# Designing an antibody Fv against Endoribonuclease L-PSP

The target is Endoribonuclease L-PSP from Actinomycetota: MIEHFAPDPDASYSPAVRAGGWLFISGQASTDPETGAFIPGTFEEEFMRSVENLRRVLAQAGGREDQIVKIAAFVRDEASLPRYNELYRETFKHPRPARTTSSMGFDFLQVELECVAYVGDDEVPVSET

The starting Fv, numbered sequentially along each chain: VH: QVQLVQSGAEVAKPGTSVKLSCKASGYTSTKSFMQWVKQRPGQGLEWIGTIYLVNGKTGYAQKFQGKATLTADKSSKTVYMHLSSLASEDSAVYYCARIIWDHHTMPAYWGQGTSVTVSS VL: DIVMTQSHLSMSTSLGDPVSITCKASQDVYFMLAWYQQKPGQSPRRLIYSASNRDIGVPDRFTGSGAGTDFTFTISSVQAEDLAVYYCQQLLGDKGTFGGGTKLEIK

The two are predicted to dock like this:
Amino acid sequence: MIEHFAPDPDASYSPAVRAGGWLFISGQASTDPETGAFIPGTFEEEFMRSVENLRRVLAQAGGREDQIVKIAAFVRDEASLPRYNELYRETFKHPRPARTTSSMGFDFLQVELECVAYVGDDEVPVSET
Amino acid sequence: QVQLVQSGAEVAKPGTSVKLSCKASGYTSTKSFMQWVKQRPGQGLEWIGTIYLVNGKTGYAQKFQGKATLTADKSSKTVYMHLSSLASEDSAVYYCARIIWDHHTMPAYWGQGTSVTVSS
Amino acid sequence: DIVMTQSHLSMSTSLGDPVSITCKASQDVYFMLAWYQQKPGQSPRRLIYSASNRDIGVPDRFTGSGAGTDFTFTISSVQAEDLAVYYCQQLLGDKGTFGGGTKLEIK
């Protein structure tokens, strides 16, 4: 079963999608949760706001942070990758999820994060053919 | 494409009010905001205020607090600006502009402007 | 309110020459700054947003730079159609202040 959280036919994406026991969270950036407007700051401020938004959307979709199995991040400036790594280690506690981090040219964002969470324990018997 | 069409020119007496409209056609999104801008003849641009279309939240320049009121009607894709207690300094062209969040970009669209003339 | 200052009311240049227009904010606006072009009798057209990002369809000769309080808009090779008034605007928080404008003239 596939469920779309907060679908909007005028938007180009869903904030979260659940498929079976898996929850997929769209990329989150330094935006105001009430208006969606971009909030600029230092790299650290934008990172932390992006994480807060990731946590918010995850919770709204019925997930918990300890259920995250994968975090993907996109960092605009390659020079910020060392600082991203420091902030990541301070922010996500052991045991940490699987991880991908890339540099990518954004028009205005300094960092964006997405995640996958496992929120169910659906066992489908594979041997019952 | 998005087009913004503003209401027609207004002639008003001092002390009265006027309500200007700005209607969007084409693709629109609630993940957007509308700003209003004033320009008196031969003068620069003045920001009046912004309305966020996701929830109708507004912000105004201090100069226009109590002078301008922004509202939105999502069903008709129209934003309104009410100007109260009109005076000669309110004679200007008023522009609306819309900025849309479109997945990592923020395209902007401008209306054609509405002339308001306050005369006795 | 945040004050945006463009130090020149007008500037003269020759076709093909570079020109730079400056804008100074009274407080840190990060990179939440846009540049607009306005030709006589027309609505403003945004050319640059977030200090350095060109809008779709804006020629490569238009660039923006800066952050914080000091911003520069550059036309690398001025063309006749670039005769206009240029405005900066900050969009930090719930306020959006314009600079006073700089008129570009060709000698």
């Amino acid at each position: 079963m596939i469920e779309h959280f907060a679908p909007d036919p005028d938007a180009s994406y869903s904030p979260a999608v659940r498929a079976g026991g898996w929850l997929f969270i769209s990329g989150q950036a330094s935006t105001d949760p009430e208006t969606g407007a971009f909030i600029p700051g230092t790299f650290e401020e934008e990172f932390m706001r992006s994480v807060e938004n990731l946590r918010r959307v995850l919770a709204q979709a019925g997930g918990r942070e300890d259920q995250i199995v994968k975090i993907a991040a996109f960092v605009r400036d390659e020079a910020s990758l060392p600082r991203y790594n420091e902030l990541y280690r301070e922010t996500f506690k052991h045991p940490r999820p699987a991880r991908t981090t890339s540099s990518m040219g954004f028009d205005f964002l300094q960092v964006e994060l997405e995640c996958v969470a496992y929120v169910g324990d659906d066992e489908v018997p594979v041997s019952e053919t | 494409q998005v087009q913004l069409v503003q209401s027609g020119a207004e002639v008003a007496k001092p002390g009265t009010s006027v309500k200007l409209s700005c209607k969007a056609s084409g693709y629109t999104s609630t993940k957007s905001f509308m700003q209003w801008v004033k320009q008196r003849p031969g003068q620069g641009l003045e920001w009046i205020g912004t309305i966020y279309l996701v929830n109708g939240k507004t912000g105004y320049a201090q100069k226009f607090q109590g002078k301008a009121t922004l509202t939105a009607d999502k069903s008709s894709k129209t934003v309104y600006m009410h100007l109260s207690s009109l005076a000669s300094e309110d004679s200007a062209v008023y522009y609306c502009a819309r900025i849309i969040w479109d997945h990592h970009t923020m395209p902007a669209y401008w209306g054609q402007g509405t002339s308001v003339t306050v005369s006795s | 309110d945040i004050v945006m200052t463009q130090s020149h009311l007008s500037m003269s240049t020759s076709l093909g020459d570079p020109v730079s227009i400056t804008c100074k904010a009274s407080q840190d606006v990060y990179f939440m700054l846009a540049w607009y072009q306005q030709k006589p009798g027309q609505s403003p057209r945004r050319l640059i947003y977030s200090a350095s990002n060109r809008d779709i369809g804006v020629p490569d000769r238009f660039t923006g730079s800066g952050a914080g309080t000091d911003f520069t808009f550059t036309i690398s090779s001025v063309q006749a159609e670039d005769l206009a008034v240029y405005y900066c605007q900050q969009l930090l928080g719930d306020k959006g202040t314009f600079g006073g404008g700089t008129k570009l003239e060709i000698k």

Every structure and every change in binding described here is a computed prediction rather than a measurement.

## The VH loops

Step 1 makes VH Y27I, W101F and T105V. Tyr27 rests against target Asp10, Trp101 covers target Gly36 and Ala37, and Thr105 grazes target Phe108. The predicted binding call is a large gain, and this variant becomes the baseline. Ile27 and Phe101 keep the same partners, Val105 has none, and VH Lys31 and Asp102 now reach target Thr35 and Ser12, respectively. The smaller ring may let neighbouring residues settle closer, though no single edit can take the credit.

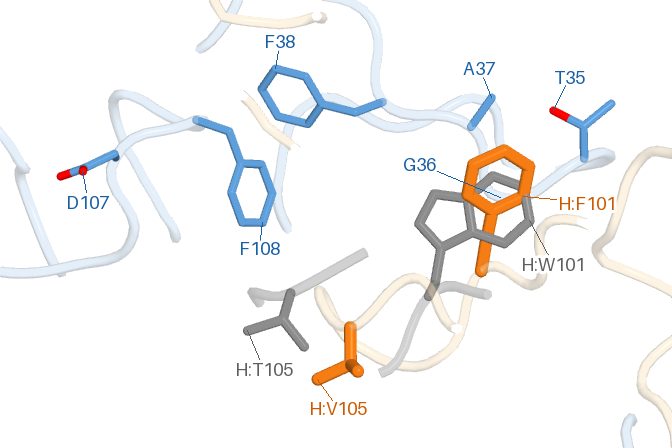
VH W101F and T105V, with old side chains gray, new ones orange, and target residues, including Gly36, Ala37 and Phe108, blue. In every panel, a dashed line is a polar contact in that particular model; only those that persist from model to model count as bonds in the text.

Step 2 makes VH M106I, where the baseline has no lasting target contact. The model expects binding to fall sharply, so Met106 stays. The variant cannot be placed reliably on the target, and contacts do not explain the loss. A branched side chain might distort CDR-H3.

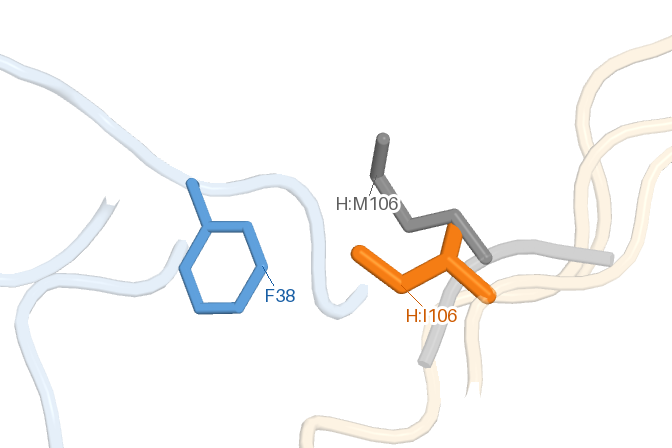
VH M106I, shown with target Phe38.

Step 3 brings us to VH S29T, T30V and V54L. Ser29 hydrogen-bonds to target Asp8, Thr30 has no regular partner, and Val54 lies against target Glu34 and Thr35. The combination hurts predicted binding and is dropped. Thr29 switches to target Asp10, Val30 stays free, and Leu54 only brushes target Glu34. VH Lys31 and Asn55 also lose contacts, suggesting a poorer fit along target residues 33–35.

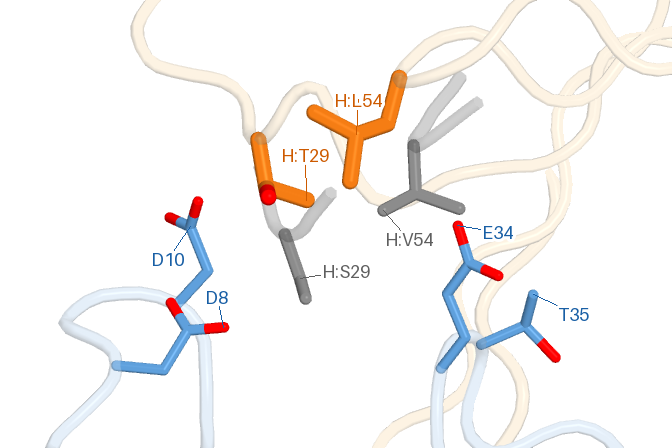
VH S29T and V54L with target Asp8, Asp10, Glu34 and Thr35.

Step 4 makes VH I27M, Y52F and N55D. Ile27 touches target Asp10, Tyr52 touches target Thr35, and Asn55 hydrogen-bonds to target Glu34. The variant's modelled grip is much looser, so the baseline stands. Phe52 keeps its contact, but Met27 hardly reaches its partner, and VH Ser29 and Val54 disengage. Asp55 puts a negative charge beside target Glu34, so repulsion may contribute.

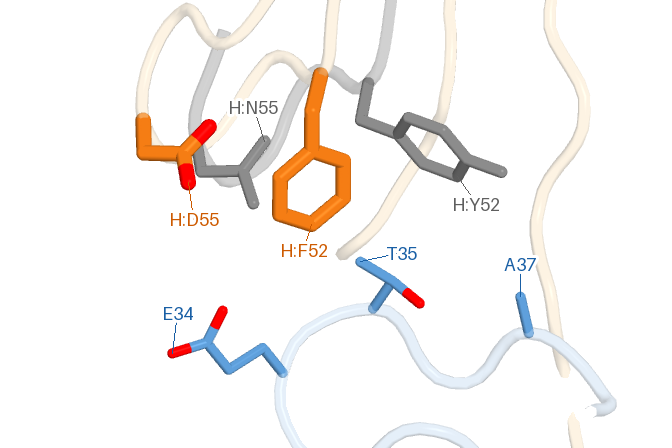
VH Y52F and N55D with target Glu34, Thr35 and Ala37.

Step 5 makes VH F101L and D102I. Phe101 covers target Gly36 and Ala37, while Asp102 hydrogen-bonds to both the backbone and side chain of target Ser12. Predicted binding heads steeply downward, and neither edit is kept. No dependable bound structure emerges. Isoleucine's side chain cannot form those hydrogen bonds, although losing the ring may matter too.

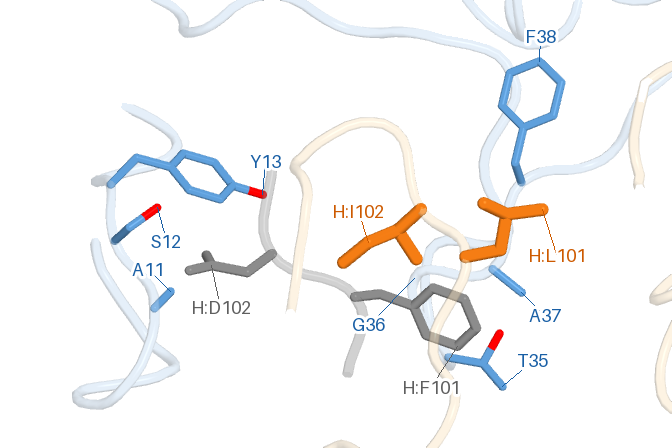
VH F101L and D102I laid onto the baseline pose, with target Ser12, Gly36 and Ala37.

Step 6 pairs VH K31L with VH D102S. Lys31 hydrogen-bonds to the backbone of target Pro33 and touches target Thr35, while Asp102 holds target Ser12. The computed call is a large loss, leaving the baseline unchanged. The variant's position on the target is uncertain, plausibly because two polar anchors change at once.

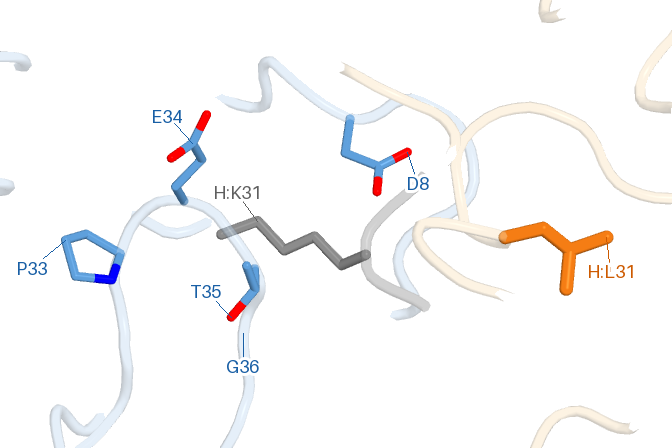
VH K31L laid onto the baseline pose, with target Pro33 and Thr35.

## Around target residues 34–41

Step 7 makes VH Y52L and VL Y30H. The VH tyrosine meets target Thr35, and the VL tyrosine lies across target Pro40 and Gly41. The model expects binding to fall, so both tyrosines stay. Leu52 keeps its partner, but His30 reaches only the proline, and VH Val54, Asn55 and His104 lose some packing. The smaller side chains may fill these surfaces less well.

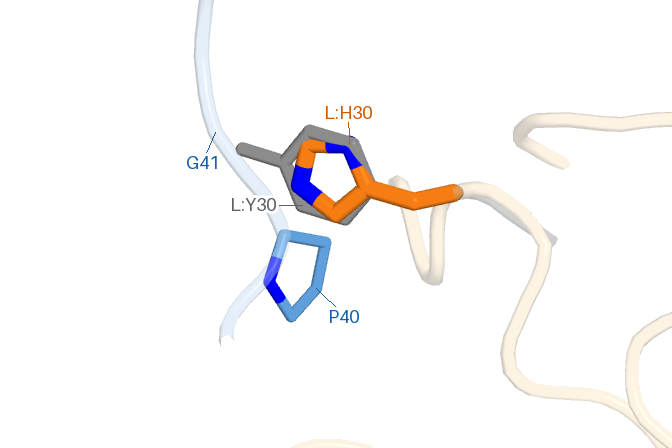
VL Y30H with target Pro40 and Gly41.

Step 8 turns to VH S29F, T30V and N55R. Ser29 and Asn55 hydrogen-bond to target Asp8 and Glu34, respectively, and Thr30 is unengaged. The edits badly hurt predicted binding and are discarded. Arg55 forms a salt bridge with target Glu34, but Phe29 finds no partner, Val30 only skims target Asp8, and VH Val54 leaves target Thr35. The new charge pair apparently cannot offset the disruption.

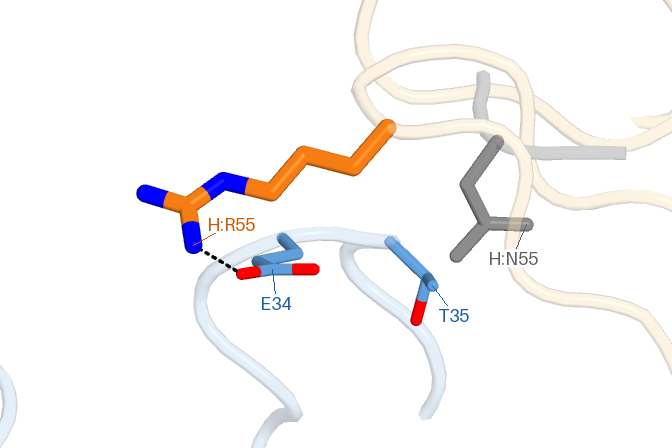
VH N55R with target Glu34 and Thr35.

Step 9 makes VH F101T alone, replacing the ring over target Gly36 and Ala37. The predicted grip is looser, so Phe101 stays. Thr101 touches both residues and adds a hydrogen bond to the backbone of target Thr35, while contacts elsewhere are both gained and lost. Glycine leaves its backbone exposed, and a flat ring probably covers that surface better than a small polar group.

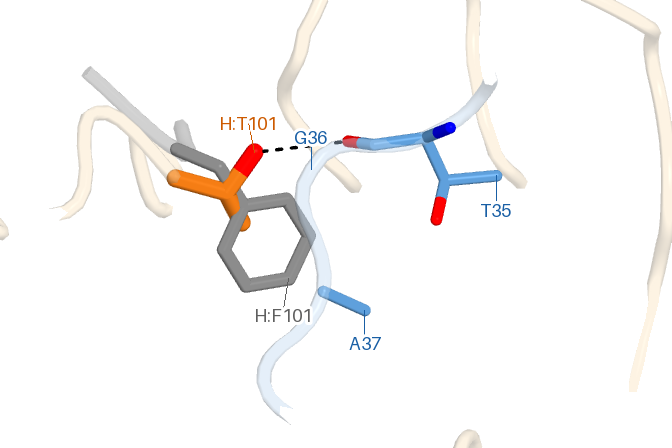
VH F101T with target Thr35, Gly36 and Ala37.

Step 10 makes VL Y30R, changing the tyrosine on target Pro40 and Gly41. The predicted direction of binding is downward, and the edit is dropped. Arg30 keeps the proline contact, hydrogen-bonds to the glycine backbone and forms a salt bridge with target Glu46, but also approaches target Arg76. Repulsion there, or the loss of ring packing against proline, may outweigh the new bonds.

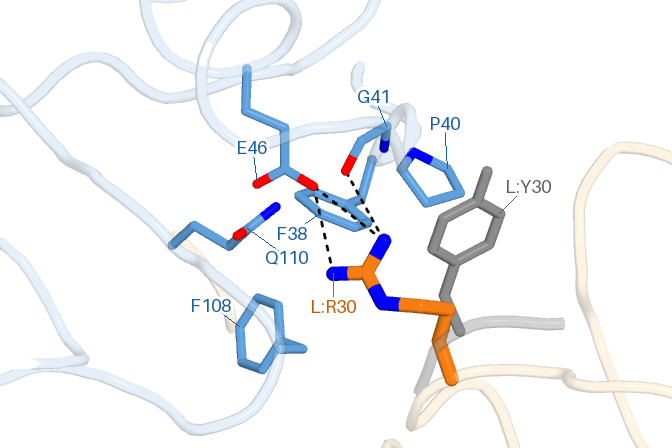
VL Y30R with target Pro40, Gly41 and Glu46.

## The VL side and the VH loops

Step 11 makes VL S52K, at a serine that hydrogen-bonds to target Asp107. The computed binding call is a gain, and Lys52 joins the baseline. It lies against that aspartate and forms a salt bridge with it. The charge pairing likely explains the gain, even though VH His104 loses contact with target Phe106.

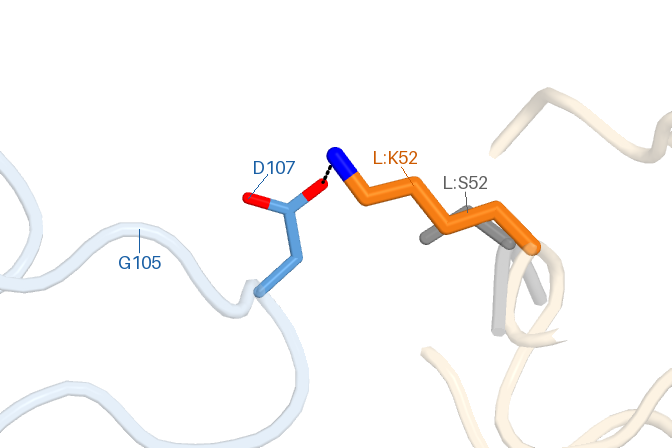
VL S52K with target Gly105 and Asp107.

Step 12 combines VH D102S with VL F31I. Asp102 bonds to target Ser12, and Phe31 sits against target Asp107 and Phe108. The model expects binding to fall steeply, so neither edit is kept. The complex has no reliable predicted arrangement. Serine may be too short to replace the aspartate's bonds, but its effect cannot be separated from the loss of the ring.

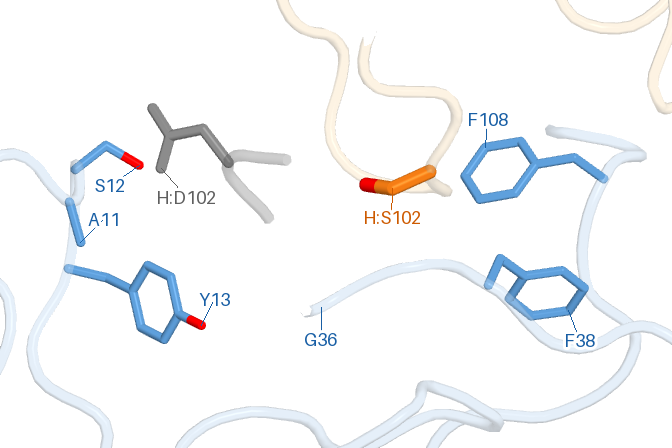
VH D102S laid onto the baseline pose, with target Ala11, Ser12 and Tyr13.

Step 13 takes up VH F33L and VL N53T. Phe33 has no persistent target contact, and Asn53 just grazes target Phe108. The pair helps predicted binding, and both edits enter the baseline. Neither new residue engages the target consistently, so contacts leave this gain unexplained.

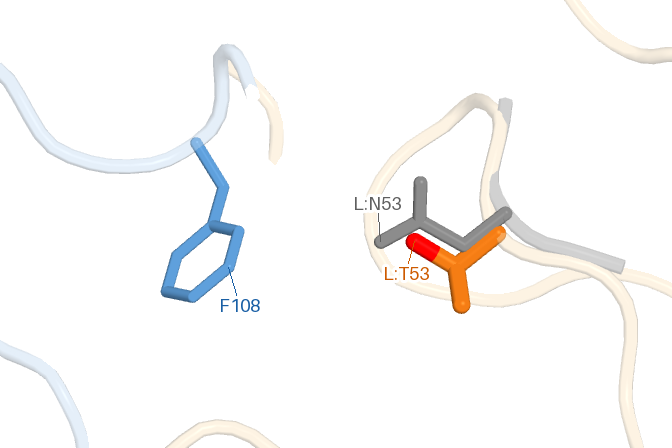
VL N53T with target Phe108.

Step 14 makes VH F101M, again changing the ring on target Gly36 and Ala37. The modelled grip is looser than before, and Phe101 remains. Met101 touches only the glycine, and VL Met32 loses target Pro40. As with threonine, a side chain without a ring seems to cover this patch less well.

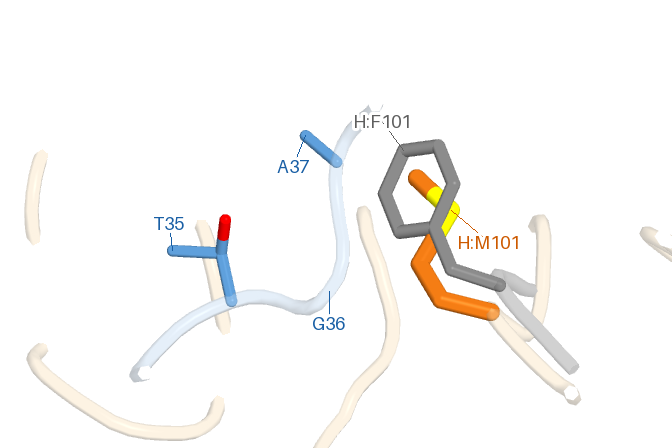
VH F101M with target Thr35, Gly36 and Ala37.

Step 15 makes VL F31Y, at the ring against target Asp107 and Phe108. Predicted binding shows no clear movement either way, so the baseline keeps Phe31. Tyr31 makes the same contacts, suggesting that its hydroxyl is tolerated but adds little.

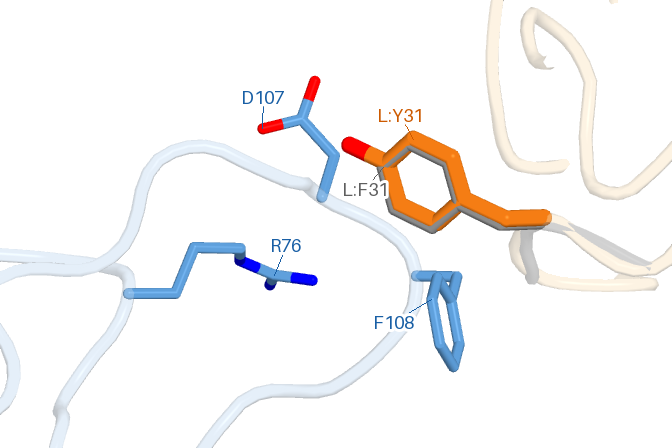
VL F31Y with target Arg76, Asp107 and Phe108.

Step 16 makes VH S29A, F101L and D102Y. Ser29 bonds to target Asp8, Phe101 covers target Gly36 and Ala37, and Asp102 bonds to target Ser12. The predicted call is a large loss, and the baseline stands. Ala29 shifts to target Asp10, Leu101 retains only target Ala37, Tyr102 merely brushes target Gly36, and VH His104 leaves target Leu109. Lost hydrogen bonds and thinner packing probably both contribute.

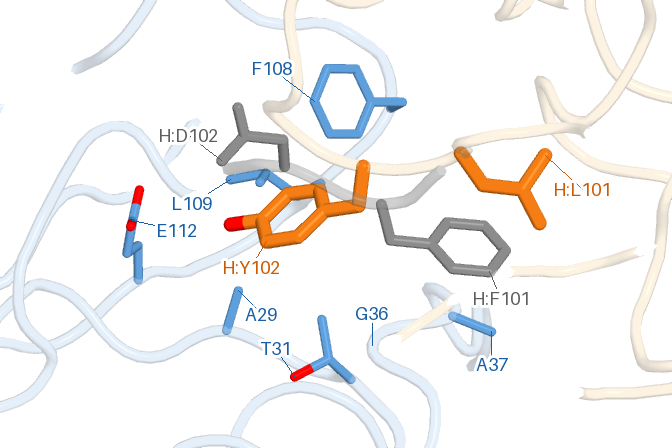
VH F101L and D102Y, with the old binder laid onto the new pose beside target Gly36, Ala37 and Leu109.

## What this target wants

The best design carries VH Y27I, F33L, W101F and T105V with VL S52K and N53T. Its interface is modelled with confidence, and it is predicted to bind far better than the start.

Its sequence is: VH: QVQLVQSGAEVAKPGTSVKLSCKASGITSTKSLMQWVKQRPGQGLEWIGTIYLVNGKTGYAQKFQGKATLTADKSSKTVYMHLSSLASEDSAVYYCARIIFDHHVMPAYWGQGTSVTVSS VL: DIVMTQSHLSMSTSLGDPVSITCKASQDVYFMLAWYQQKPGQSPRRLIYSAKTRDIGVPDRFTGSGAGTDFTFTISSVQAEDLAVYYCQQLLGDKGTFGGGTKLEIK

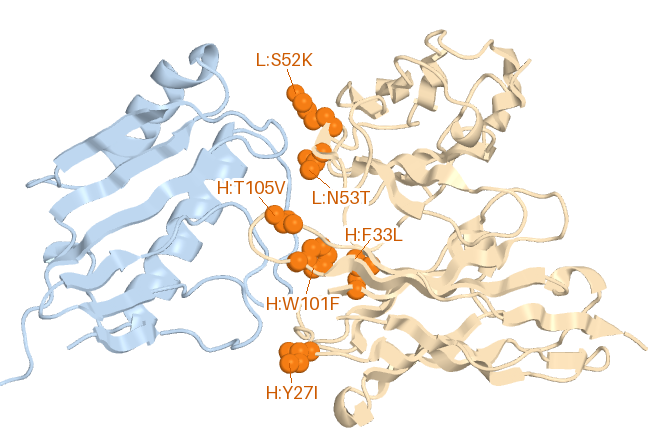
The final complex, with the target pale blue, the binder pale orange, and side chains that differ from the start as orange spheres.

In CDR-H3, the predictions favor phenylalanine at VH 101 over target Gly36 and Ala37, where threonine and methionine each do worse. They also favor keeping VH Asp102 for its hydrogen bonds to target Ser12: every variant lacking it fares far worse, although each carries other edits. VH His103 meets target Tyr13, and VH His104 meets target Phe108, Leu109 and Glu112, but neither is tested by an edit.

Elsewhere in VH, the favored design keeps polar Ser29, Lys31 and Asn55 for target Asp8, Pro33 and Glu34, with Tyr52 and Val54 against target Thr35. The evidence for these comes from combined edits. In VL, the predictions favor Tyr30 on target Pro40 and Gly41, phenylalanine or tyrosine at 31 against target Asp107 and Phe108, and a positive Lys52 paired with that aspartate.

The predictions argue against replacing these contacting rings with aliphatic or charged side chains, and against placing like charges near target Glu34 or Arg76. A new hydrogen bond or salt bridge does not ensure a predicted gain, especially when it comes at the cost of a well-placed ring.